A binding site that mixes charged, polar and nonpolar side chains poses a problem of matching: burying a charged or polar group costs it its water, and a partner must repay that cost while still fitting the nonpolar surface nearby. The CopC domain-containing protein from Stenotrophomonas presents such a site, spread over loop, strand and helix, and the binder here is a nanobody. All structures and outcomes described are computational predictions, and none comes from an experiment.

Target sequence: MSHSLFRPASLAVLMFGLAAAPWALAHPSLVRSSPAAGATVAPANQIELQFSERVLPRATRIELRMAHGRLQMAIPTASQQVSADGHTLRAGFEAPLSAGEYHLQWRAVGQDSHPITGDYRFTVK

Starting nanobody: DVQLQESGGGLVQAGGSLRLSCAASGSIDSFIIVGWWRQAPGKEREFVARIIIGSETGLADSVKGRFTISIDSAENTLALQMNRLKPEDTAVYYCFAVLSRRYWGQGTQVTVSS

Backbone model:
């Protein structure tokens, strides 16, 4: 079993030496999304994720899958771009999402190169 | 687990050059980000350079034009070429890599004498 010891306990220690830089102690978290987690929405051709702090553009991405029977089908994006202020990832699709149940997995990477992941589900009707 | 090992540090006169290398236990191309940070005595660790794999490189303003970061895929190593070194470049240099978390090497000392 690989040890998931916090080798950058130095990072946490480095950042926690003083409370003078609270931004150095925070990791990006998902603040809101469109569609929202657990929502049922009309078809749209864009997904937005808003993060609590700036994220690195090319290192922050999503993967979207749709339930099709017992299978999960990957849904390719036409684009994924982070907004100029660094807080919003927008994923575009060539056509509105079909009706179905979706599972979105995301990875965000902060300015200190710290990665964090999450996921949520939504429904299109 | 990911292991990173730096090499190539040492003592050099101001104006000189050094090349640092970092060997990884897994394929370097499988990471999200690889790069270098440094820590001078009494200071916090600071960003030097990174490669977002498959995308772009980034360098700290203090080293632009002097340092170059690269990957040698055949040797599976990350390199930092440091030219026109200054005494303020004196620090322990850490290789880092990002996958599910950040991984760090043990560091290599670079000392630039005036």
């Amino acid at each position: 079993m690989s040890h998931s010891l916090f080798r950058p306990a130095s990072l946490a220690v480095l950042m926690f030496g003083l409370a003078a830089a609270p931004w150095a102690l925070a990791h990006p978290s998902l603040v809101r999304s469109s569609p929202a987690a657990g929502a049922t929405v009309a078809p749209a051709n864009q997904i937005e994720l808003q993060f609590s702090e700036r994220v690195l553009p090319r290192a922050t991405r999503i993967e979207l899958r749709m339930a099709h029977g017992r299978l999960q089908m990957a849904i390719p994006t036409a684009s994924q771009q982070v907004s100029a202020d660094g807080h919003t990832l927008r994923a575009g699709f060539e056509a509105p999402l079909s009706a179905g149940e979706y599972h979105l997995q995301w990875r965000a990477v902060g300015q200190d190169s710290h990665p964090i992941t999450g996921d949520y589900r939504f429904t299109v009707k | 687990d990911v292991q990173l090992q730096e090499s190539g540090g040492g003592l050099v006169q101001a104006g000189g050059s050094l090349r640092l290398s970092c060997a990884a236990s897994g394929s370097i191309d499988s990471f999200i980000i690889v790069g270098w940070w440094r820590q001078a005595p009494g200071k916090e660790r600071e960003f030097v350079a990174r490669i977002i794999i498959g995308s772009e490189t980034g360098l700290a303003d203090s080293v632009k034009g002097r340092f170059t970061i690269s990957i040698d895929s055949a040797e599976n190593t990350l390199a930092l070429q440091m030219n026109r070194l200054k005494p303020e470049d004196t620090a322990v240099y850490y290789c880092f890599a990002v996958l599910s978390r950040r991984y760090w090497g043990q560091g290599t000392q670079v000392t630039v004498s005036s």

Numbering is sequential along each chain, without an antibody numbering scheme. Every substitution is in the binder, and each variant is built from and compared with the baseline, the best design up to that point.

## Variant 1: I33V, R50V, R101N

In the starting design, I33 in CDR1 grazes target L56, A59, V109 and S113, R50 in CDR2 rests on target L56, and R101 in CDR3 skims target P115. The variant underperforms by a wide margin in silico. No reliable pose emerges, so there are no new contacts to read. All three side chains shrink and two positive charges disappear, and the individual effects cannot be separated.

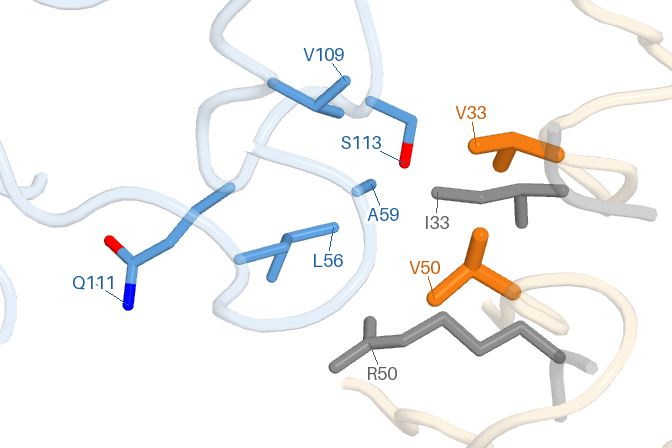
I33V and R50V are shown near target L56, A59, V109, Q111 and S113, with old side chains in gray, new ones in orange and target residues in blue. Here and below, any dashes link polar atoms that lie close in one sampled model; the text goes by what most predictions agree on, which may be fewer bonds.

## Variant 2: R50N, V98I, R101S

The same arginines are replaced, along with V98 in CDR3, which lies against target S113 and P115. This combination comes out far behind in the prediction, and its placement is uncertain. Asparagine may lack the reach of R50, or isoleucine may crowd the space that valine fills.

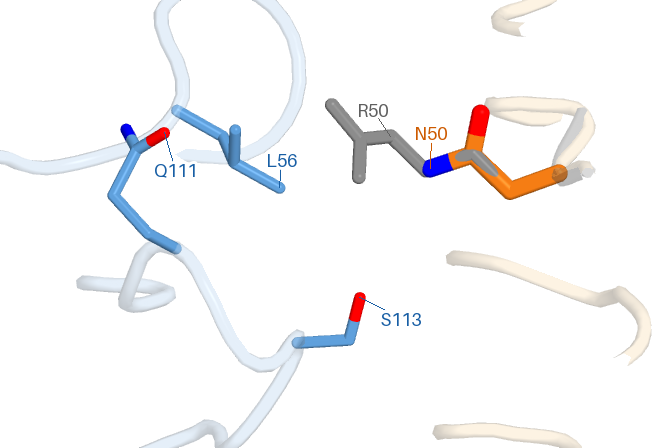
R50N is shown with target L56, Q111 and S113, the variant laid onto the earlier design's pose.

## Variant 3: I32F, V98M, S100G

I32 in CDR1 packs against target A59 and R107, V98 meets target S113 and P115, and S100 in CDR3 only brushes target P115. The result is a much poorer predicted binder with no dependable pose. Larger side chains at two packed positions could obstruct the approach, and glycine could loosen CDR3.

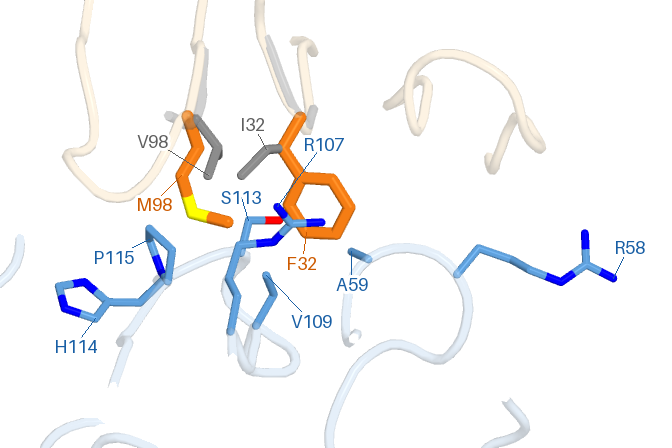
I32F and V98M are shown with target A59, R107, S113, P115 and neighbors, the variant laid onto the earlier design's pose.

## Variant 4: I33L, R50F, I52F

I33 lightly touches the patch around target A59 and S113, R50 lies on target L56, and I52 in CDR2 grazes target R58 and A59. The set is computed to be strongly unfavorable, and the complex cannot be placed with confidence. Rigid aromatic rings may fit poorly here, although the altered branching at position 33 could also contribute. The starting design remains the baseline.

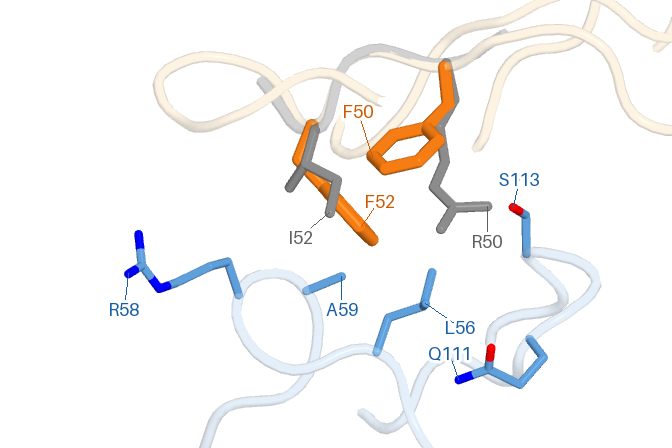
I52F and R50F are shown with target L56, R58, A59, Q111 and S113, the variant laid onto the earlier design's pose.

## Variant 5: I53A, S55D, R101L

In CDR2, I53 has no persistent target contact, while S55 touches and hydrogen-bonds to target R58. R101 skims target P115. The variant outperforms the baseline in silico and replaces it.

In a shifted pose, D55 forms a salt bridge with target R58, A53 settles against the same arginine, and L101 stays marginal. Binder R50 gains a hydrogen bond to target S113, while I32 loses contact with target R107. Pairing a carboxylate with arginine is a plausible source of the gain, though no substitution is tested alone.

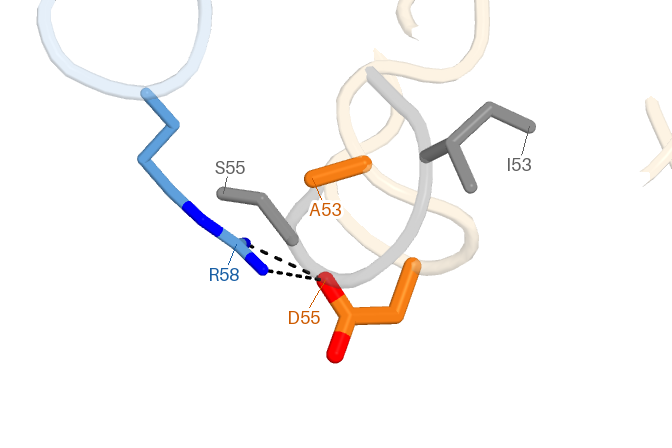
S55D and I53A are shown with target R58, the old binder laid onto the new pose.

## Variant 6: G58D, V98T, S100D

Binder G58 in CDR2 makes no lasting contact, V98 packs against target S113 and P115, and S100 brushes target P115 and T117. This design comes out ahead in the prediction, and all three substitutions carry forward.

The pose moves again. T98 keeps the contact with target P115 and hydrogen-bonds to the backbone of target S113, and binder R102 picks up a salt bridge with target D112. Neither new aspartate engages the target appreciably. Threonine has nearly the shape of valine, so it may add a polar bond without spoiling the fit.

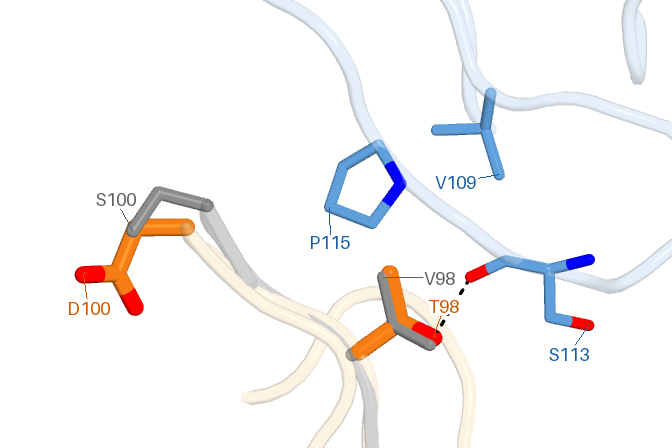
V98T and S100D are shown with target V109, S113 and P115, the old binder laid onto the new pose.

## Variant 7: I32L, D100Y, L101G

In the new baseline I32 rests on target A59 and R107, while D100 and L101 only skim target P115. The variant is a poorer predicted binder. L32 keeps target R107 but loses A59, and Y100 and G101 remain peripheral. Moving the branch away from the backbone at position 32 may weaken packing, although added flexibility from glycine is another possibility.

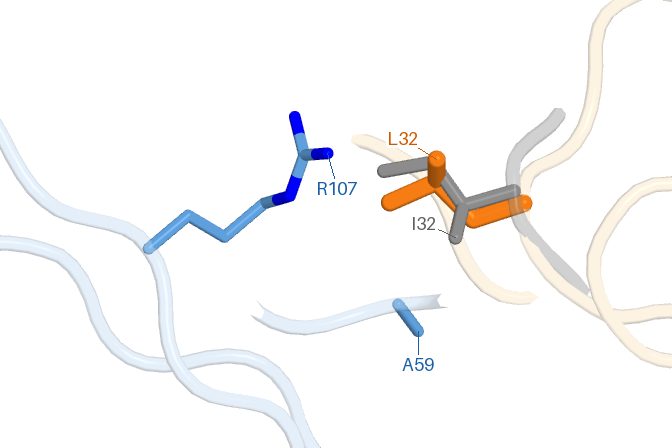
I32L is shown with target A59 and R107.

## Variant 8: I32T, R50N, D100N

R50 now lies on target L56 and hydrogen-bonds to target S113 and the backbone of Q111. I32 meets target A59 and R107, and D100 grazes target P115. The variant underperforms severely in silico, with no trustworthy pose. Asparagine is probably too short to span the partners of R50, though the other substitutions cannot be cleared.

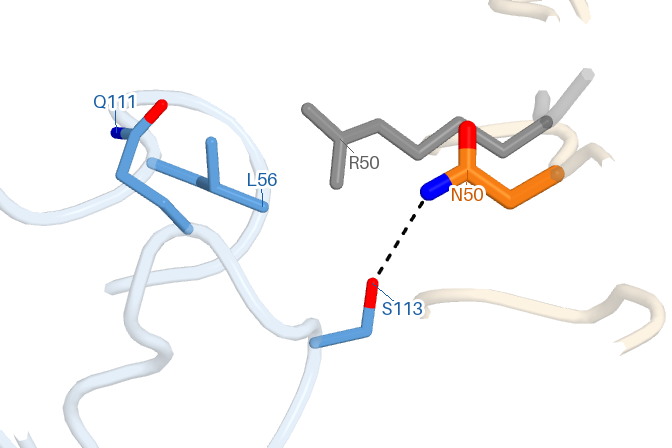
R50N is shown with target L56, Q111 and S113.

## Variant 9: A53L, T98V, D100N

A53 touches target R58, T98 bonds to the backbone of target S113 and packs against P115, and D100 brushes target P115. The prediction is about level with the baseline, which is retained.

In a shifted pose, L53 still meets target R58, though binder I52 no longer does. V98 packs against target S113 and P115 without the hydrogen bond, and N100 stays marginal. Unless the effects offset one another, neither that bond nor the charge at position 100 is essential.

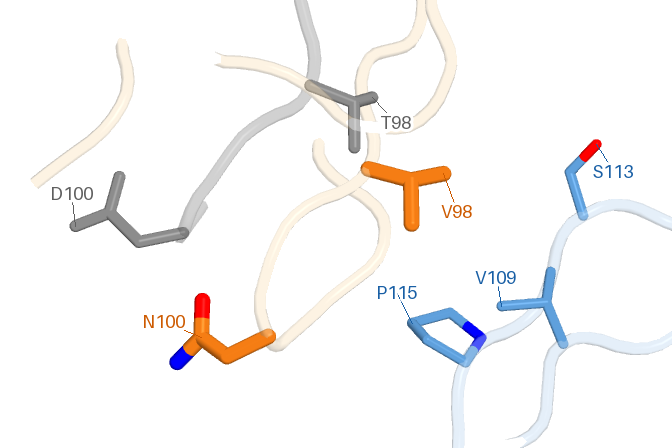
T98V and D100N are shown with target V109, S113 and P115.

## Variant 10: I33V, D100P

I33 now packs against target A59 and S113, whereas D100 just reaches target P115. The pair comes out far behind in the prediction and yields no convincing pose. Trimming a carbon from I33 could leave a gap at the interface, and proline could distort CDR3 by restricting its backbone.

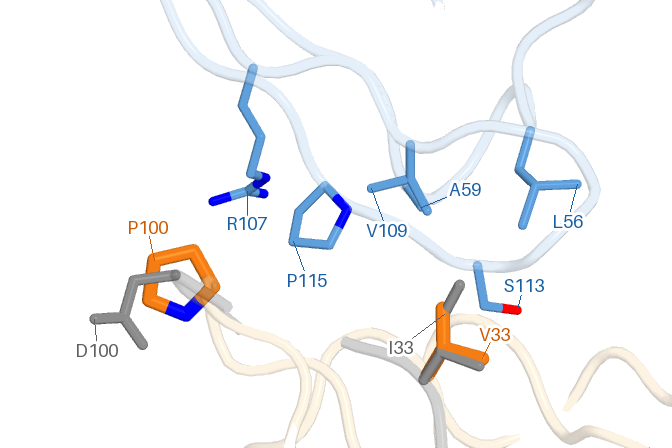
I33V and D100P are shown with target L56, A59, R107, V109, S113 and P115.

## Variant 11: E56R, R102Y

Binder E56 in CDR2 lies against target R58 and forms a salt bridge with it. R102 in CDR3 binds target D112 through a salt bridge and a backbone hydrogen bond, and rests on target S113 and H114. These substitutions are computed to be highly unfavorable.

The pose shifts, binder R56 finds no stable partner, and I52 loses target R58. Y102 keeps the packing but neither bond to target D112. Losing both charge pairs, while placing a positive charge near target R58, likely explains the decline.

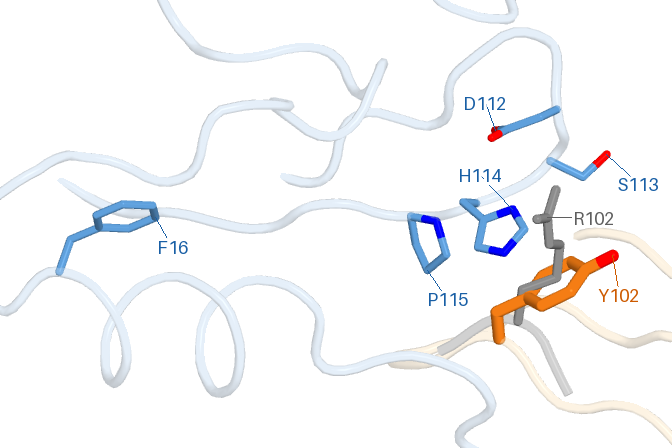
R102Y is shown with target F16, D112, S113, H114 and P115.

## Variant 12: T98N, L101M

T98 touches target P115 and bonds to the backbone of target S113, while L101 grazes target P115. The variant is a far poorer predicted binder, and its pose is unresolved. Since valine and threonine both serve at position 98, while variants with isoleucine, methionine or asparagine lose their pose, a small β-branched shape may matter more than polarity.

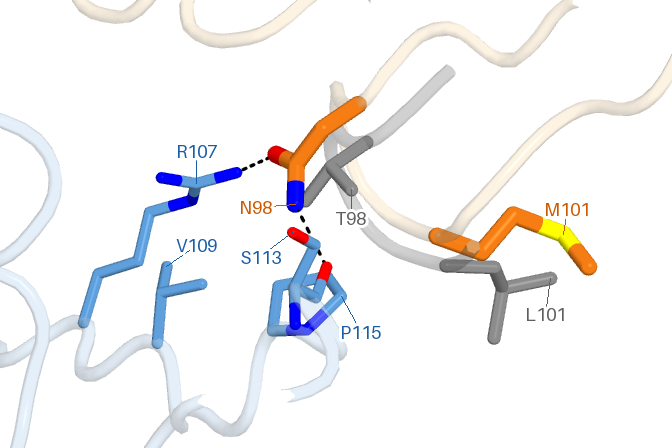
T98N and L101M are shown with target R107, V109, S113 and P115.

## Variant 13: R50S, E56D

R50 links target L56, Q111 and S113, and binder E56 pairs with target R58. The variant underperforms heavily in silico, without a reliable placement. Aspartate preserves the charge at position 56 with less reach, whereas serine gives up both the length and the charge of R50. The latter seems the likelier cause, as every variant lacking R50 has lost its pose.

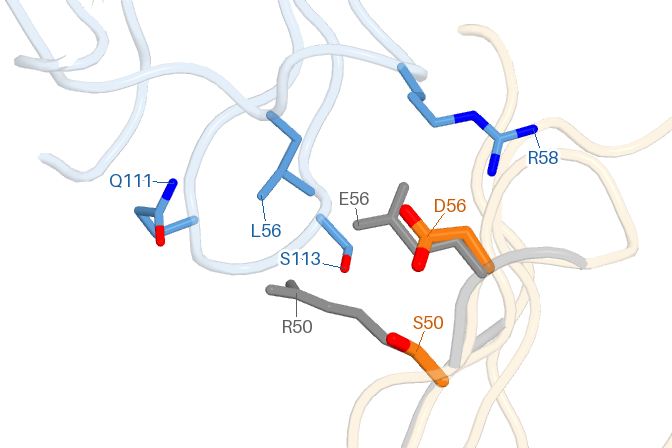
R50S and E56D are shown with target L56, R58, Q111 and S113, the variant laid onto the earlier design's pose.

## Variant 14: A53G, D55S, T98V

A53 packs against target R58, D55 forms a salt bridge with it, and T98 contacts target S113 and P115. This set comes out behind in the prediction.

G53 hardly reaches target R58, S55 offers it only a hydrogen bond, and the salt bridge from binder E56 also disappears. V98 keeps the packing without the backbone bond. Because T98V was tolerated in variant 9, the looser hold on target R58 is the more probable explanation.

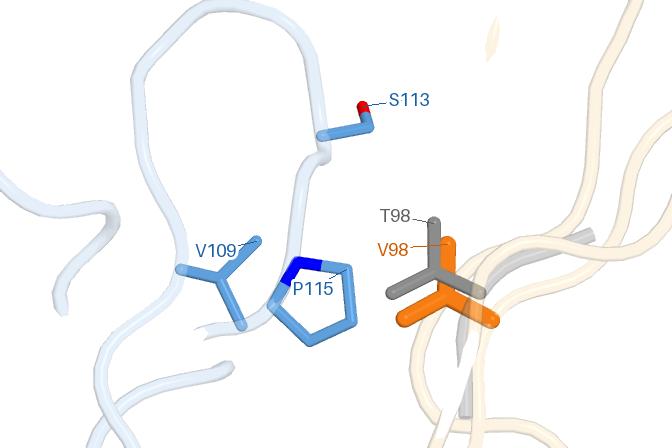
T98V is shown with target V109, S113 and P115.

## Variant 15: I32V, T57I

I32 rests on target A59 and R107, and T57 in CDR2 has no regular target contact. The variant is a better predicted binder and becomes the baseline. V32 keeps the same partners and I57 acquires none, so the contacts do not explain the gain. A closer fit at position 32 or an effect on CDR2 conformation is possible.

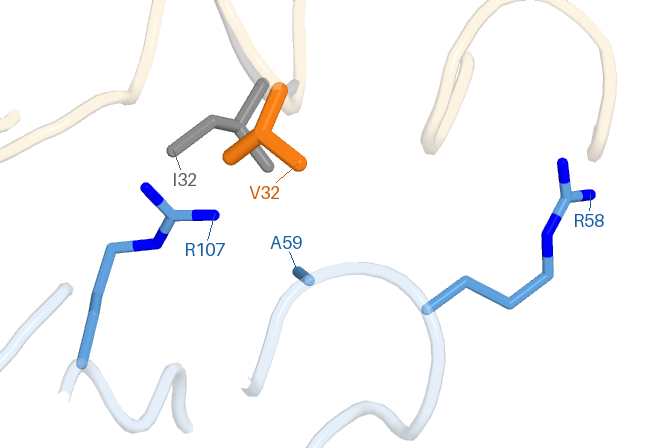
I32V is shown with target R58, A59 and R107.

## Variant 16: V32I, R102S

V32 meets target A59 and R107, while R102 bonds to the side chain and backbone of target D112 and lies on H114. The pair is computed to be unfavorable.

I32 retains only target A59, and S102 hydrogen-bonds to target H114 but leaves D112. Binder D100 gains a salt bridge with target R107, while E56 loses its packing against target R58. The new bonds apparently do not repay the losses, which include the effect of undoing I32V.

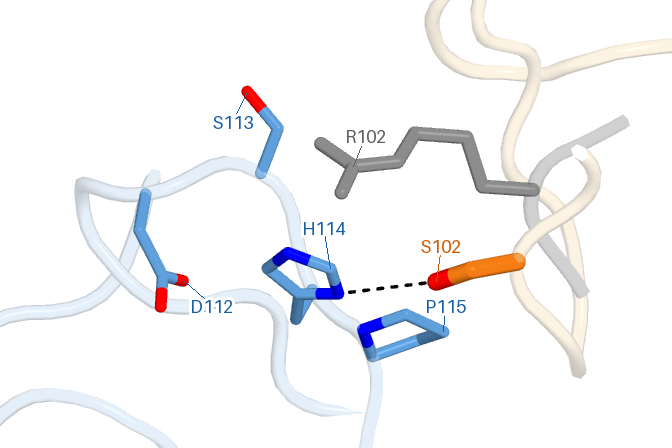
R102S is shown with target D112, S113, H114 and P115.

## Variant 17: V32T, D100Y, R102Q

V32 packs against target A59 and R107, D100 now rests on target T117, and R102 holds target D112 and H114. The variant underperforms the baseline in silico.

T32 loses target A59, Y100 lies against target R107, and Q102 hydrogen-bonds to target H114 and the backbone of S113. As with tyrosine and serine, a neutral residue at position 102 gives up target D112, which suggests that the charge pair is hard to replace.

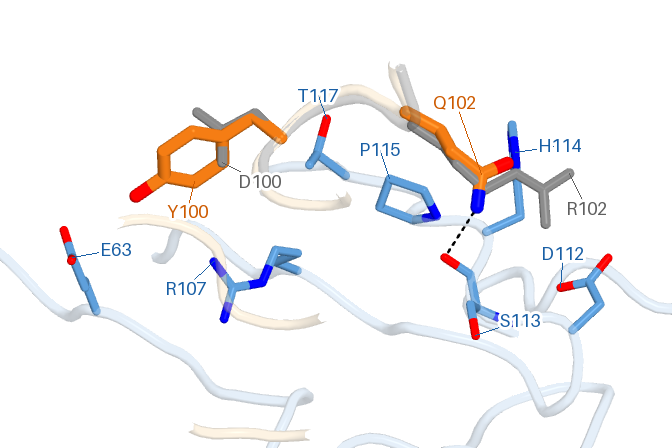
R102Q and D100Y are shown with target R107, D112, S113, H114 and neighbors, the old binder laid onto the new pose.

## What the site asks of a binder

The best design overall is variant 15, which carries I32V, I53A, S55D, T57I, G58D, V98T, S100D and R101L. It is a far better predicted binder than the starting nanobody, and its interface is modelled with confidence.

Final nanobody: DVQLQESGGGLVQAGGSLRLSCAASGSIDSFVIVGWWRQAPGKEREFVARIIAGDEIDLADSVKGRFTISIDSAENTLALQMNRLKPEDTAVYYCFATLDLRYWGQGTQVTVSS

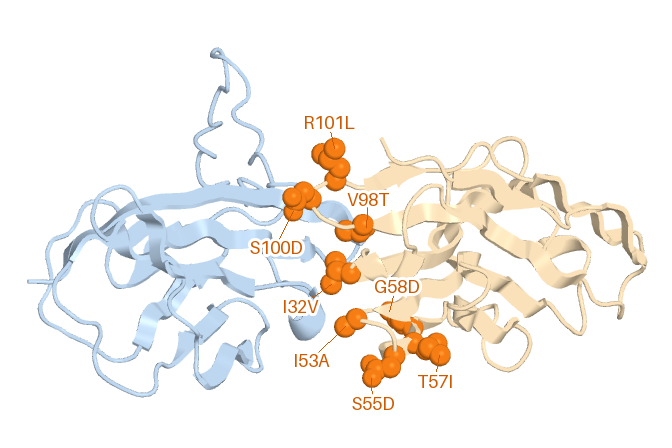
The whole final complex is shown with the target in pale blue, the binder in pale orange and the side chains that differ from the start as orange spheres.

The predictions favor complementary charges at two points. Target R58 is met by acidic D55 and E56, with I52 and A53 packed alongside. Target D112 is met by R102, with framework W37 against it. They also favor keeping the long arginine at binder position 50, which lies on target L56 and bonds to Q111 and S113.

The remaining contacts favor close-fitting side chains: valine at binder position 32 against target A59 and R107, isoleucine at 33 against A59 and S113, and threonine or valine at 98 beside S113 and P115. Binder F96 also rests on target S113 but is never varied. Binder positions 57, 58, 100 and 101 make little or no contact, and their contributions remain unclear.

The computed outcomes argue against replacing R50, I33 or R102, removing acidic groups near target R58, enlarging positions 32 or 98, and placing glycine or proline at the CDR3 positions tried. Since every variant combines substitutions, these preferences are inferences, firmest where a pattern recurs.